# Mutational analysis of a nanobody against a DUF6855 protein

The target was a DUF6855 domain-containing protein from Microbacteriaceae.

Target sequence: MTMGTRLDPWTLTTPAGDATYQAFIEGDELICELEGATLSYHARSIYDLHEWLVEQGEWVPLGAADEHTEAPQGSVEQFGRSDGNPVGGWFGLLVGQRGQFAVYLPPVLERLGLADLEHGEHAARVRAI

Starting nanobody, numbered sequentially along the chain: QVQLVESGGGLVQPGGSLRLSCVDSRSIRRYYISNWYRQAPGKERELVAALEIIGGAKYADSVKGRFTISRDNAKNTVYLQMRDLKPEDTAVYYCNLKGYRPGSESPWGQGTQVTVSS

Co-folded model of the target and the binder:
């Protein structure tokens, strides 16, 4: 298992299969390079999401929603927005730079061998392993 | 309570190689930091290698370029590949696994003896 770096990033596919993006760890940041955008989550979000998924014990809905749409109850998206997560709401992303947490974080956990992730046009769930 | 078992040590000539294993009966996926320590007679236990899943590997200066830490989640195993072994590498080797939160460390195992002698 190779850590993603700026010089050798992970190439990941969104759960729905509709895009690819590059991701890497730099300092305390998980950086996701999208077409036309860059997202920078606090790198601890990887561990925080995994620990939360372990606590759920079951498949969890992704619940992807843009920042102007309410995240479904019990979803990965809602978790990422919660003020109760260790980094605080939206894992530190600013308004207008908030990607869909449930789209870009779960593939990272899958690459690291920490989660099972559904794939396909209607893929909707993730669980810890 | 004993969940970690180190193995793979032995007697080896200088320049030789050994691969140490550290096996947990439970999933190691919740341990995000894996460490190898060693303790030679009359010396304090010292960290020789650490692997963080999102931070990569770090090594003590005395073993850089010769030792490689890795892990296999499917086998619940952390490895220390030791090459170009020297007499000063003689020690009991211990692994230690840590989660992200305080107090999430694995208990210490019995260790595995590595002896490098002509």
């Amino acid at each position: 298992m190779t850590m993603g770096t700026r010089l050798d990033p992970w190439t990941l596919t969104t759960p729905a299969g509709d895009a690819t993006y590059q991701a890497f760890i730099e300092g305390d940041e998980l950086i996701c390079e999208l077409e036309g955008a860059t997202l920078s989550y606090h790198a601890r979000s990887i561990y925080d999401l995994h620990e939360w998924l372990v606590e759920q014990g079951e498949w969890v809905p992704l619940g992807a929603a843009d920042e102007h749409t309410e995240a479904p109850q019990g979803s990965v998206e809602q978790f990422g927005r919660s003020d109760g997560n260790p980094v605080g709401g939206w894992f530190g992303l600013l308004v207008g730079q908030r990607g869909q947490f449930a789209v870009y974080l779960p593939p990272v956990l899958e690459r690291l061998g920490l989660a099972d992730l559904e794939h396909g046009e209607h893929a909707a769930r993730v669980r810890a392993i | 309570q004993v969940q970690l078992v180190e193995s793979g040590g032995g007697l080896v000539q200088p320049g030789g190689s050994l691969r140490l294993s550290c096996v947990d009966s439970r999933s190691i996926r919740r341990y995000y930091i894996s460490n190898w320590y060693r303790q030679a007679p009359g010396k304090e236990r010292e960290l020789v290698a650490a692997l963080e899943i999102i931070g990569g590997a770090k090594y003590a200066d005395s073993v850089k370029g010769r030792f490689t830490i890795s892990r296999d989640n499917a086998k619940n195993t952390v490895y220390l590949q030791m090459r170009d072994l020297k007499p000063e590498d003689t020690a009991v080797y211990y692994c230690n696994l840590k989660g992200y939160r305080p107090g999430s460390e694995s208990p210490w195992g019995q260790g595995t003896q590595v002896t490098v002698s002509s």

All structures and binding outcomes described here were predicted by computation, not measured.

## 1. S104Y

The binder's S104, in CDR3, made no consistent contact with the target. The tyrosine mutant scored above the starting design and became the incumbent. Y104 found no steady partner either, so the contacts did not explain the gain.

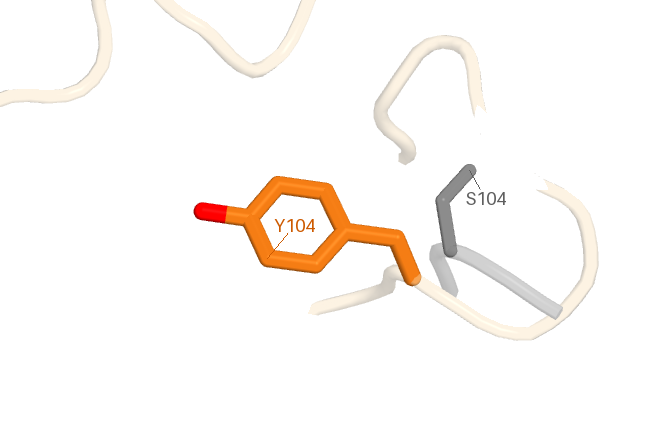
S104Y, with the old side chain gray and the new one orange; target residues, blue in other close-ups, are too distant to appear. Throughout, dashed lines are the polar contacts of just the one model drawn; some don't hold up in repeat predictions, and the text doesn't count them.

## 2. G55I, G56D

Both CDR2 glycines only grazed target M3. Replacing them gave a mutant that scored far below the incumbent and could not be placed reliably on the target. The loop may have needed glycine's flexibility at 56, but neither mutation was tested alone.

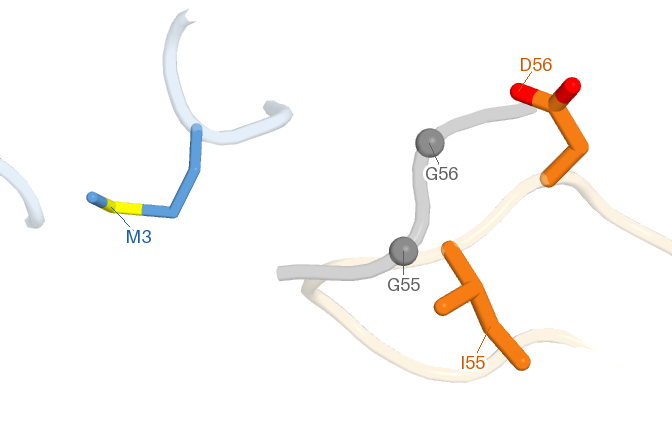
G55I and G56D beside target M3.

## 3. Y32V, I54V

In CDR1, Y32 lay against target Y47, H50 and E51, hydrogen-bonding to the latter two. Binder I54 touched target A43, I46 and Y47, and its backbone bonded to Y47. The mutant scored far below the incumbent, with no dependable binding mode. Shrinking both side chains may have removed too much packing.

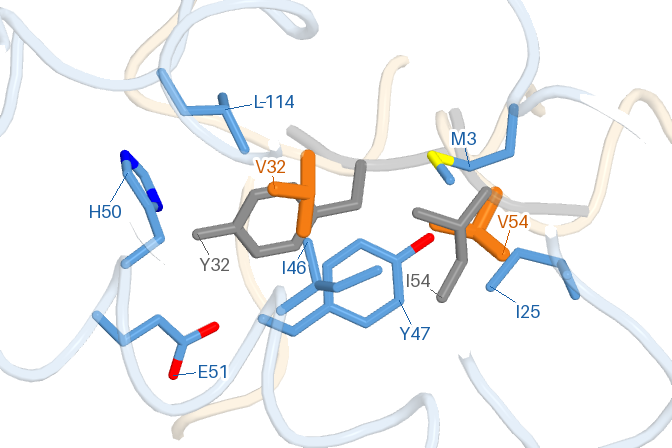
Y32V and I54V with target I46, Y47, H50 and E51.

## 4. Y32E

Glutamate replaced the ring that rested on target Y47, H50 and E51. This mutant scored far below the incumbent, and its placement was uncertain. In this background, trading aromatic packing for a negative charge near target E51 was probably costly.

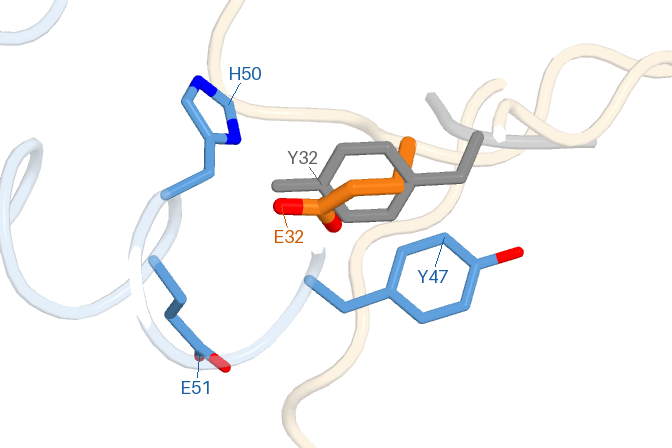
Y32E with target Y47, H50 and E51.

## 5. Y32L, E52K, G56R, R101L

Besides Y32, these mutations replaced E52, which hydrogen-bonded to target Y47; G56, which brushed target M3; and R101, which formed a salt bridge with target E51. The combination scored far below the incumbent. No convincing complex emerged, possibly because several polar interactions were removed together.

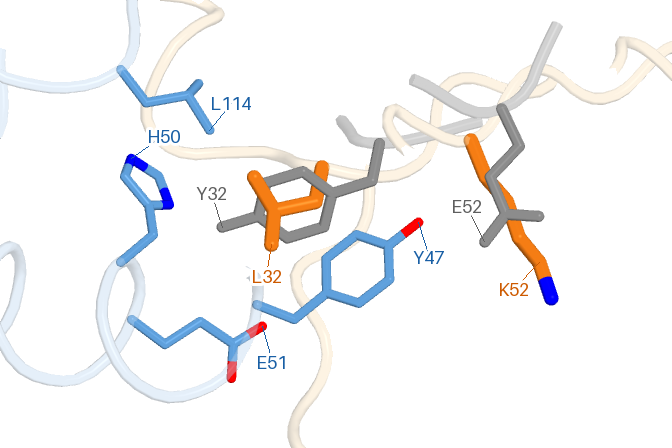
Y32L and E52K with target Y47, H50, E51 and L114.

## 6. Y32L, E52N, I53L, G56D

Binder Y32, E52 and G56 changed again, now with I53, which sat against target M1, Y47 and L114. Scoring far below the incumbent, the mutant had no well-defined pose. The loss could not be assigned to any one mutation.

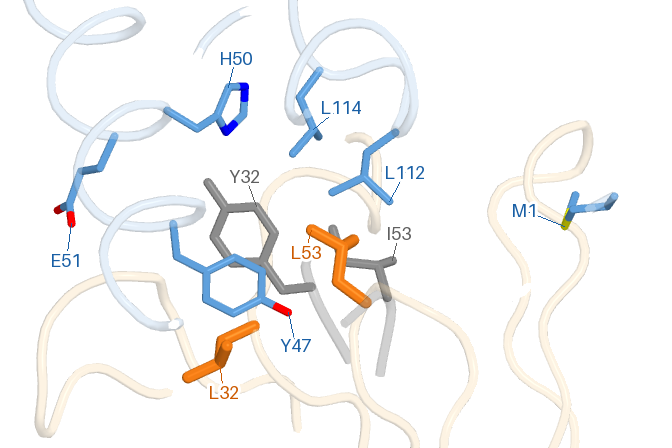
Y32L and I53L with target M1, Y47, H50 and L114.

## 7. Y32E, I53V, I54V, G55Y

Binder Y32, I53 and I54 all met target Y47, while G55 lightly touched target M3. The mutant scored above the incumbent, and all four mutations were carried forward.

The binder shifted. Its V54 made a backbone-to-backbone hydrogen bond with target M3, V54 and Y55 both met target I25 and Y47, and V53 retained target L114. Binder E32 kept a hydrogen bond to target H50 despite the like charge of E51 nearby. Binder R29 gained a salt bridge with target D116, whereas Y100 lost its hydrogen bond to target R44. Since Y32E alone had been harmful, the CDR2 mutations probably supported a pose that accommodated it.

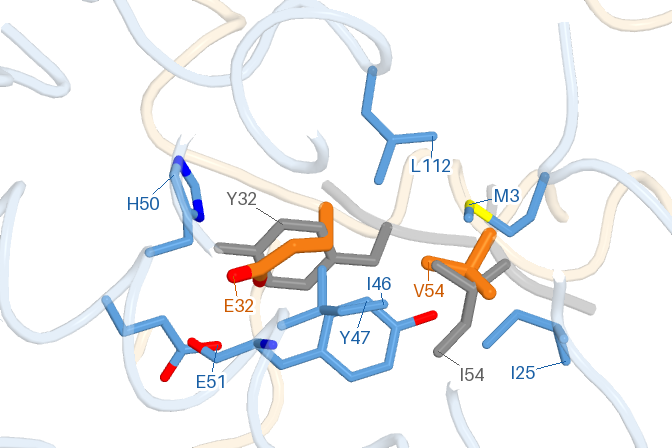
Y32E and I54V with target M3, I25, Y47, H50 and E51.

## 8. R30K, E32Y, V54I, Y100P

Binder positions 32 and 54 reverted, alongside changes to R30, which touched target V54, and Y100, which contacted target Y47 and bonded through its backbone to target E51. The result scored far below the incumbent. The backbone bonds to target M3 and E51 disappeared, as did the salt bridge to target D116. Proline lacks a backbone NH, which may explain the lost E51 bond, though its share of the decline was unknown.

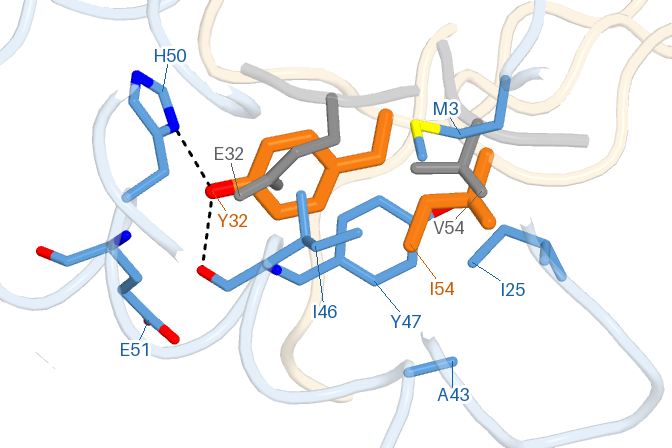
E32Y and V54I with target M3, I25, Y47 and H50.

## 9. E32R

This mutation reversed the charge of binder E32, which bonded to target H50 and lay close to E51. The mutant scored far below the incumbent and could not be positioned with confidence. Although arginine might have complemented target E51, it was probably too large for the site in this pose.

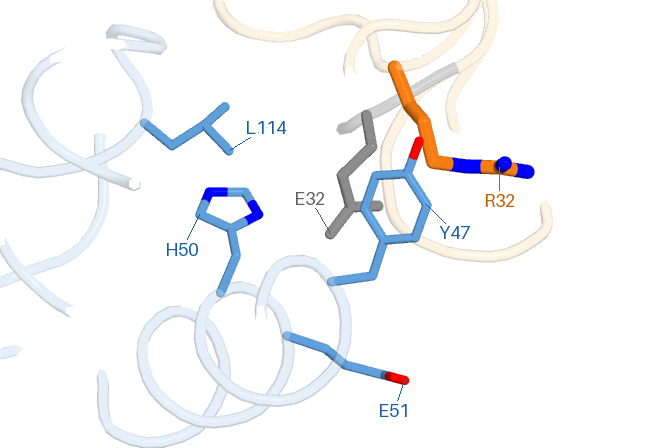
E32R with target Y47, H50, E51 and L114.

## 10. Y104S

Binder Y104, by now resting against target E51, was returned to serine. The reversion scored below the incumbent. S104 had no lasting contact, suggesting that the ring supplied useful packing beyond serine's reach.

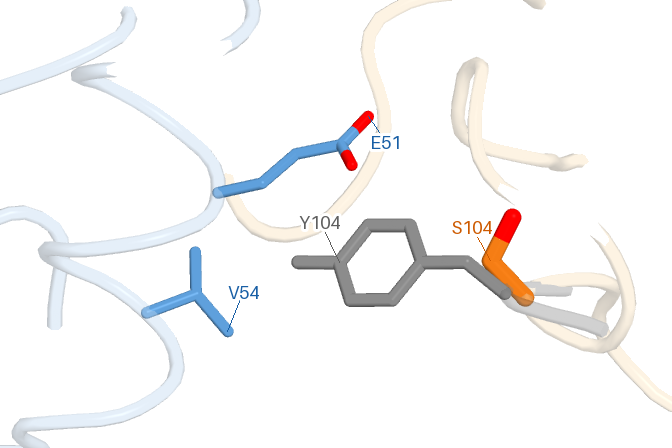
Y104S with target E51 and V54.

## 11. R29L, E32G, V53L, Y55I

Binder R29 made polar contacts with target H50, G113 and D116, while E32, V53 and Y55 touched target H50, L114 and I25, respectively. Together the mutations scored far below the incumbent and left the binding mode unresolved. Leucine cannot form arginine's salt bridge, which was one plausible cause among several.

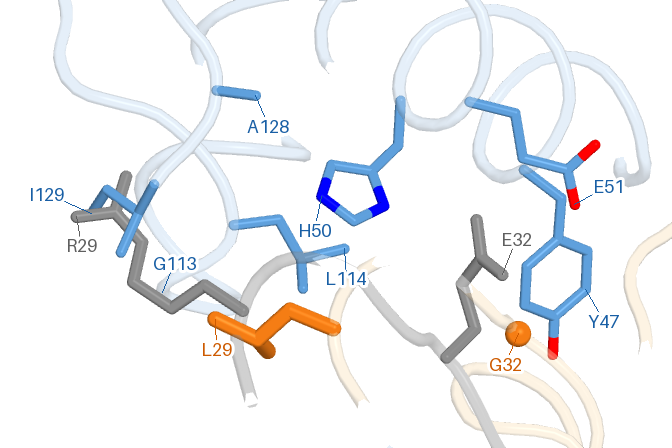
R29L and E32G with target H50, G113, L114 and A128.

## 12. E32S, E52D

Binder E32 sat near the like-charged target E51, and E52 only skimmed target Y47. This pair scored above the incumbent and was retained. S32 fitted against target Y47 and L114, while D52 both touched and hydrogen-bonded to Y47. Binder Y100 also gained packing against target R44. Relief of charge repulsion, the new bond, or both may have contributed.

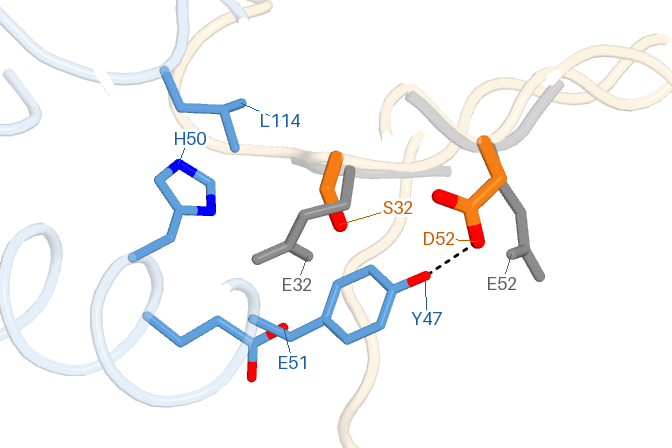
E32S and E52D with target Y47, H50, E51 and L114.

## 13. S32Y

The original tyrosine replaced binder S32, which touched target Y47 and L114. The mutant scored far below the incumbent. Y32 recovered its hydrogen bonds to target H50 and E51, but binder R29 lost its links to target H50, A115 and D116 and settled against L114 and I129. A ring that had suited the starting pose apparently disturbed the later arrangement of CDR1.

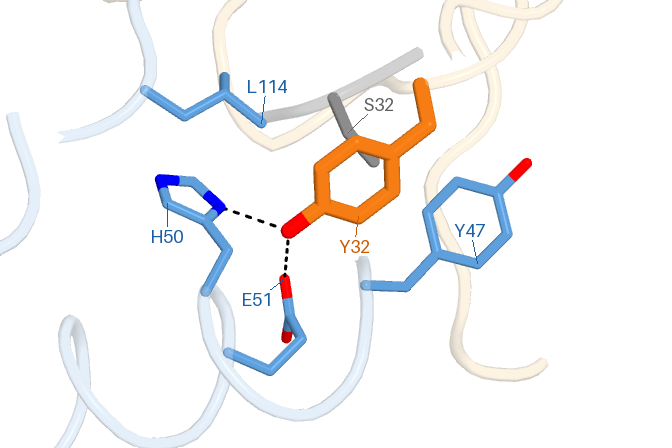
S32Y with target Y47, H50, E51 and L114.

## 14. Y100R

Binder Y100 leaned on target R44 and Y47, with its backbone bonded to target E51. The arginine mutant scored about level with the incumbent and was not adopted. R100 preserved the Y47 packing and the backbone bond, which may explain why its positive charge near target R44 was tolerated.

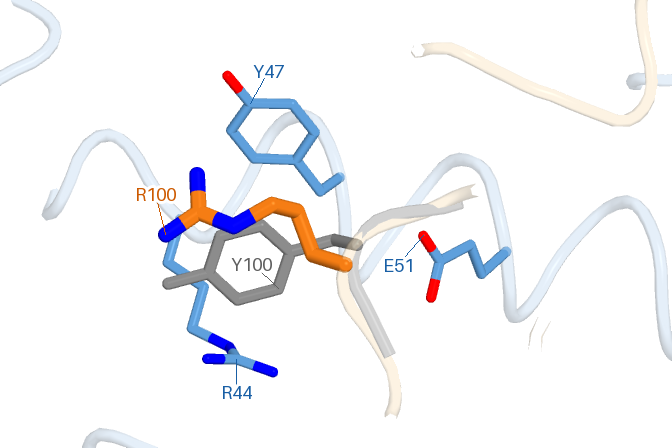
Y100R with target R44, Y47 and E51.

## 15. Y31Q, Y104G

Binder Y31 made only glancing contact with target H50 and L114, and Y104 lay against target E51. Without these rings, the design scored far below the incumbent. Neither replacement held a steady contact, and binder R29 and N73 lost their bonds to target D116 and G113, respectively. Lost packing at 104 probably contributed, as in mutant 10, and Y31 may have helped shape CDR1.

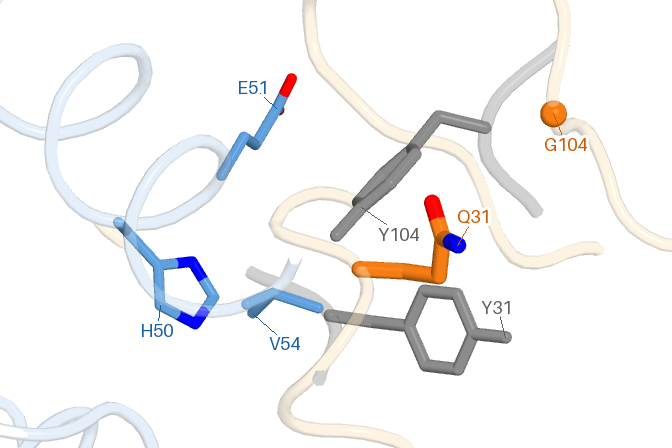
Y31Q and Y104G with target H50, E51 and V54.

## 16. R30N, Y31H, S32D, Y104I

Binder Y31 and Y104 changed together with R30, which contacted target V54, and S32, which met target Y47 and L114. The mutant scored far below the incumbent and yielded no trustworthy pose. Aspartate may have restored repulsion near target E51, but its effect was not isolated.

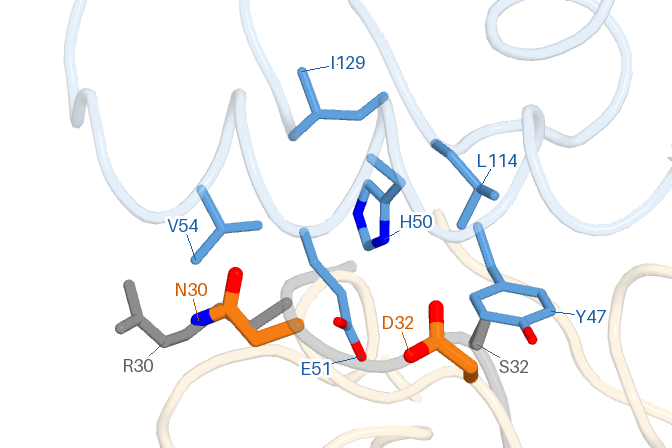
R30N and S32D with target Y47, E51, V54 and L114.

## 17. S32R, G99N

Binder S32 rested against target Y47 and L114, while G99 in CDR3 just reached target E51. This mutant scored far below the incumbent, with no reliable placement. Crowding by arginine at 32 would agree with mutant 9, although G99N may also have mattered.

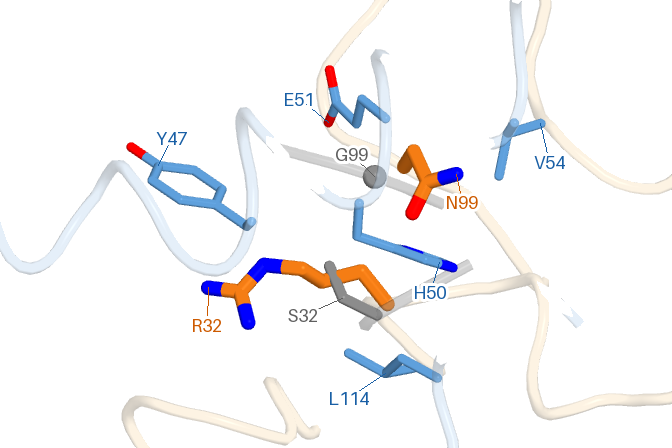
S32R and G99N with target Y47, H50, E51 and L114.

## Final design and target preferences

Mutant 12 was the best design and scored far above the start, with a confidently predicted interface. It carried Y32S, E52D, I53V, I54V, G55Y and S104Y.

Final sequence: QVQLVESGGGLVQPGGSLRLSCVDSRSIRRYSISNWYRQAPGKERELVAALDVVYGAKYADSVKGRFTISRDNAKNTVYLQMRDLKPEDTAVYYCNLKGYRPGYESPWGQGTQVTVSS

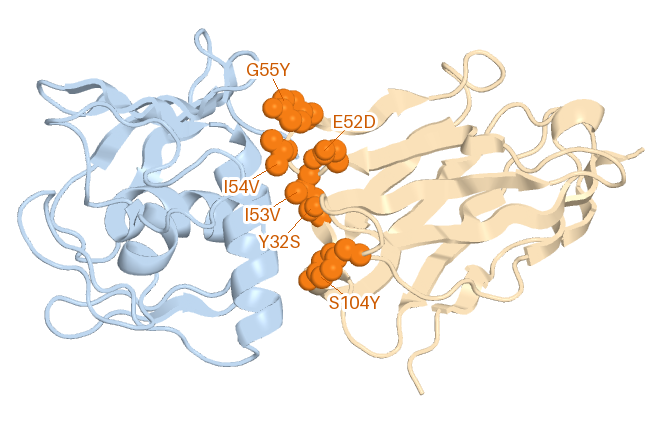
The final complex, with the target pale blue, the binder pale orange and side chains that differ from the start shown as orange spheres.

The predictions favored a binder that surrounded target Y47 and covered the nonpolar residues nearby. In CDR2, this meant a hydrogen-bonding aspartate at 52, valines at 53 and 54 against target L114, I25 and I46, and tyrosine at 55 against I25, although these residues were introduced only in combinations. Arginines at binder positions 29 and 101 paired with the target's acidic residues, the former with D116 and the latter with E51 and E55. Tyrosine was preferred to serine at 104, while position 100 accepted either tyrosine or arginine against target Y47.

The preference at binder position 32 depended on its surroundings: tyrosine suited the original CDR2, but a small, neutral serine suited the remodelled one. With that loop, the predictions argued against bulky residues at 32 and, less directly, against replacing G56, placing proline at 100, or making changes that pulled binder R29 away from target D116.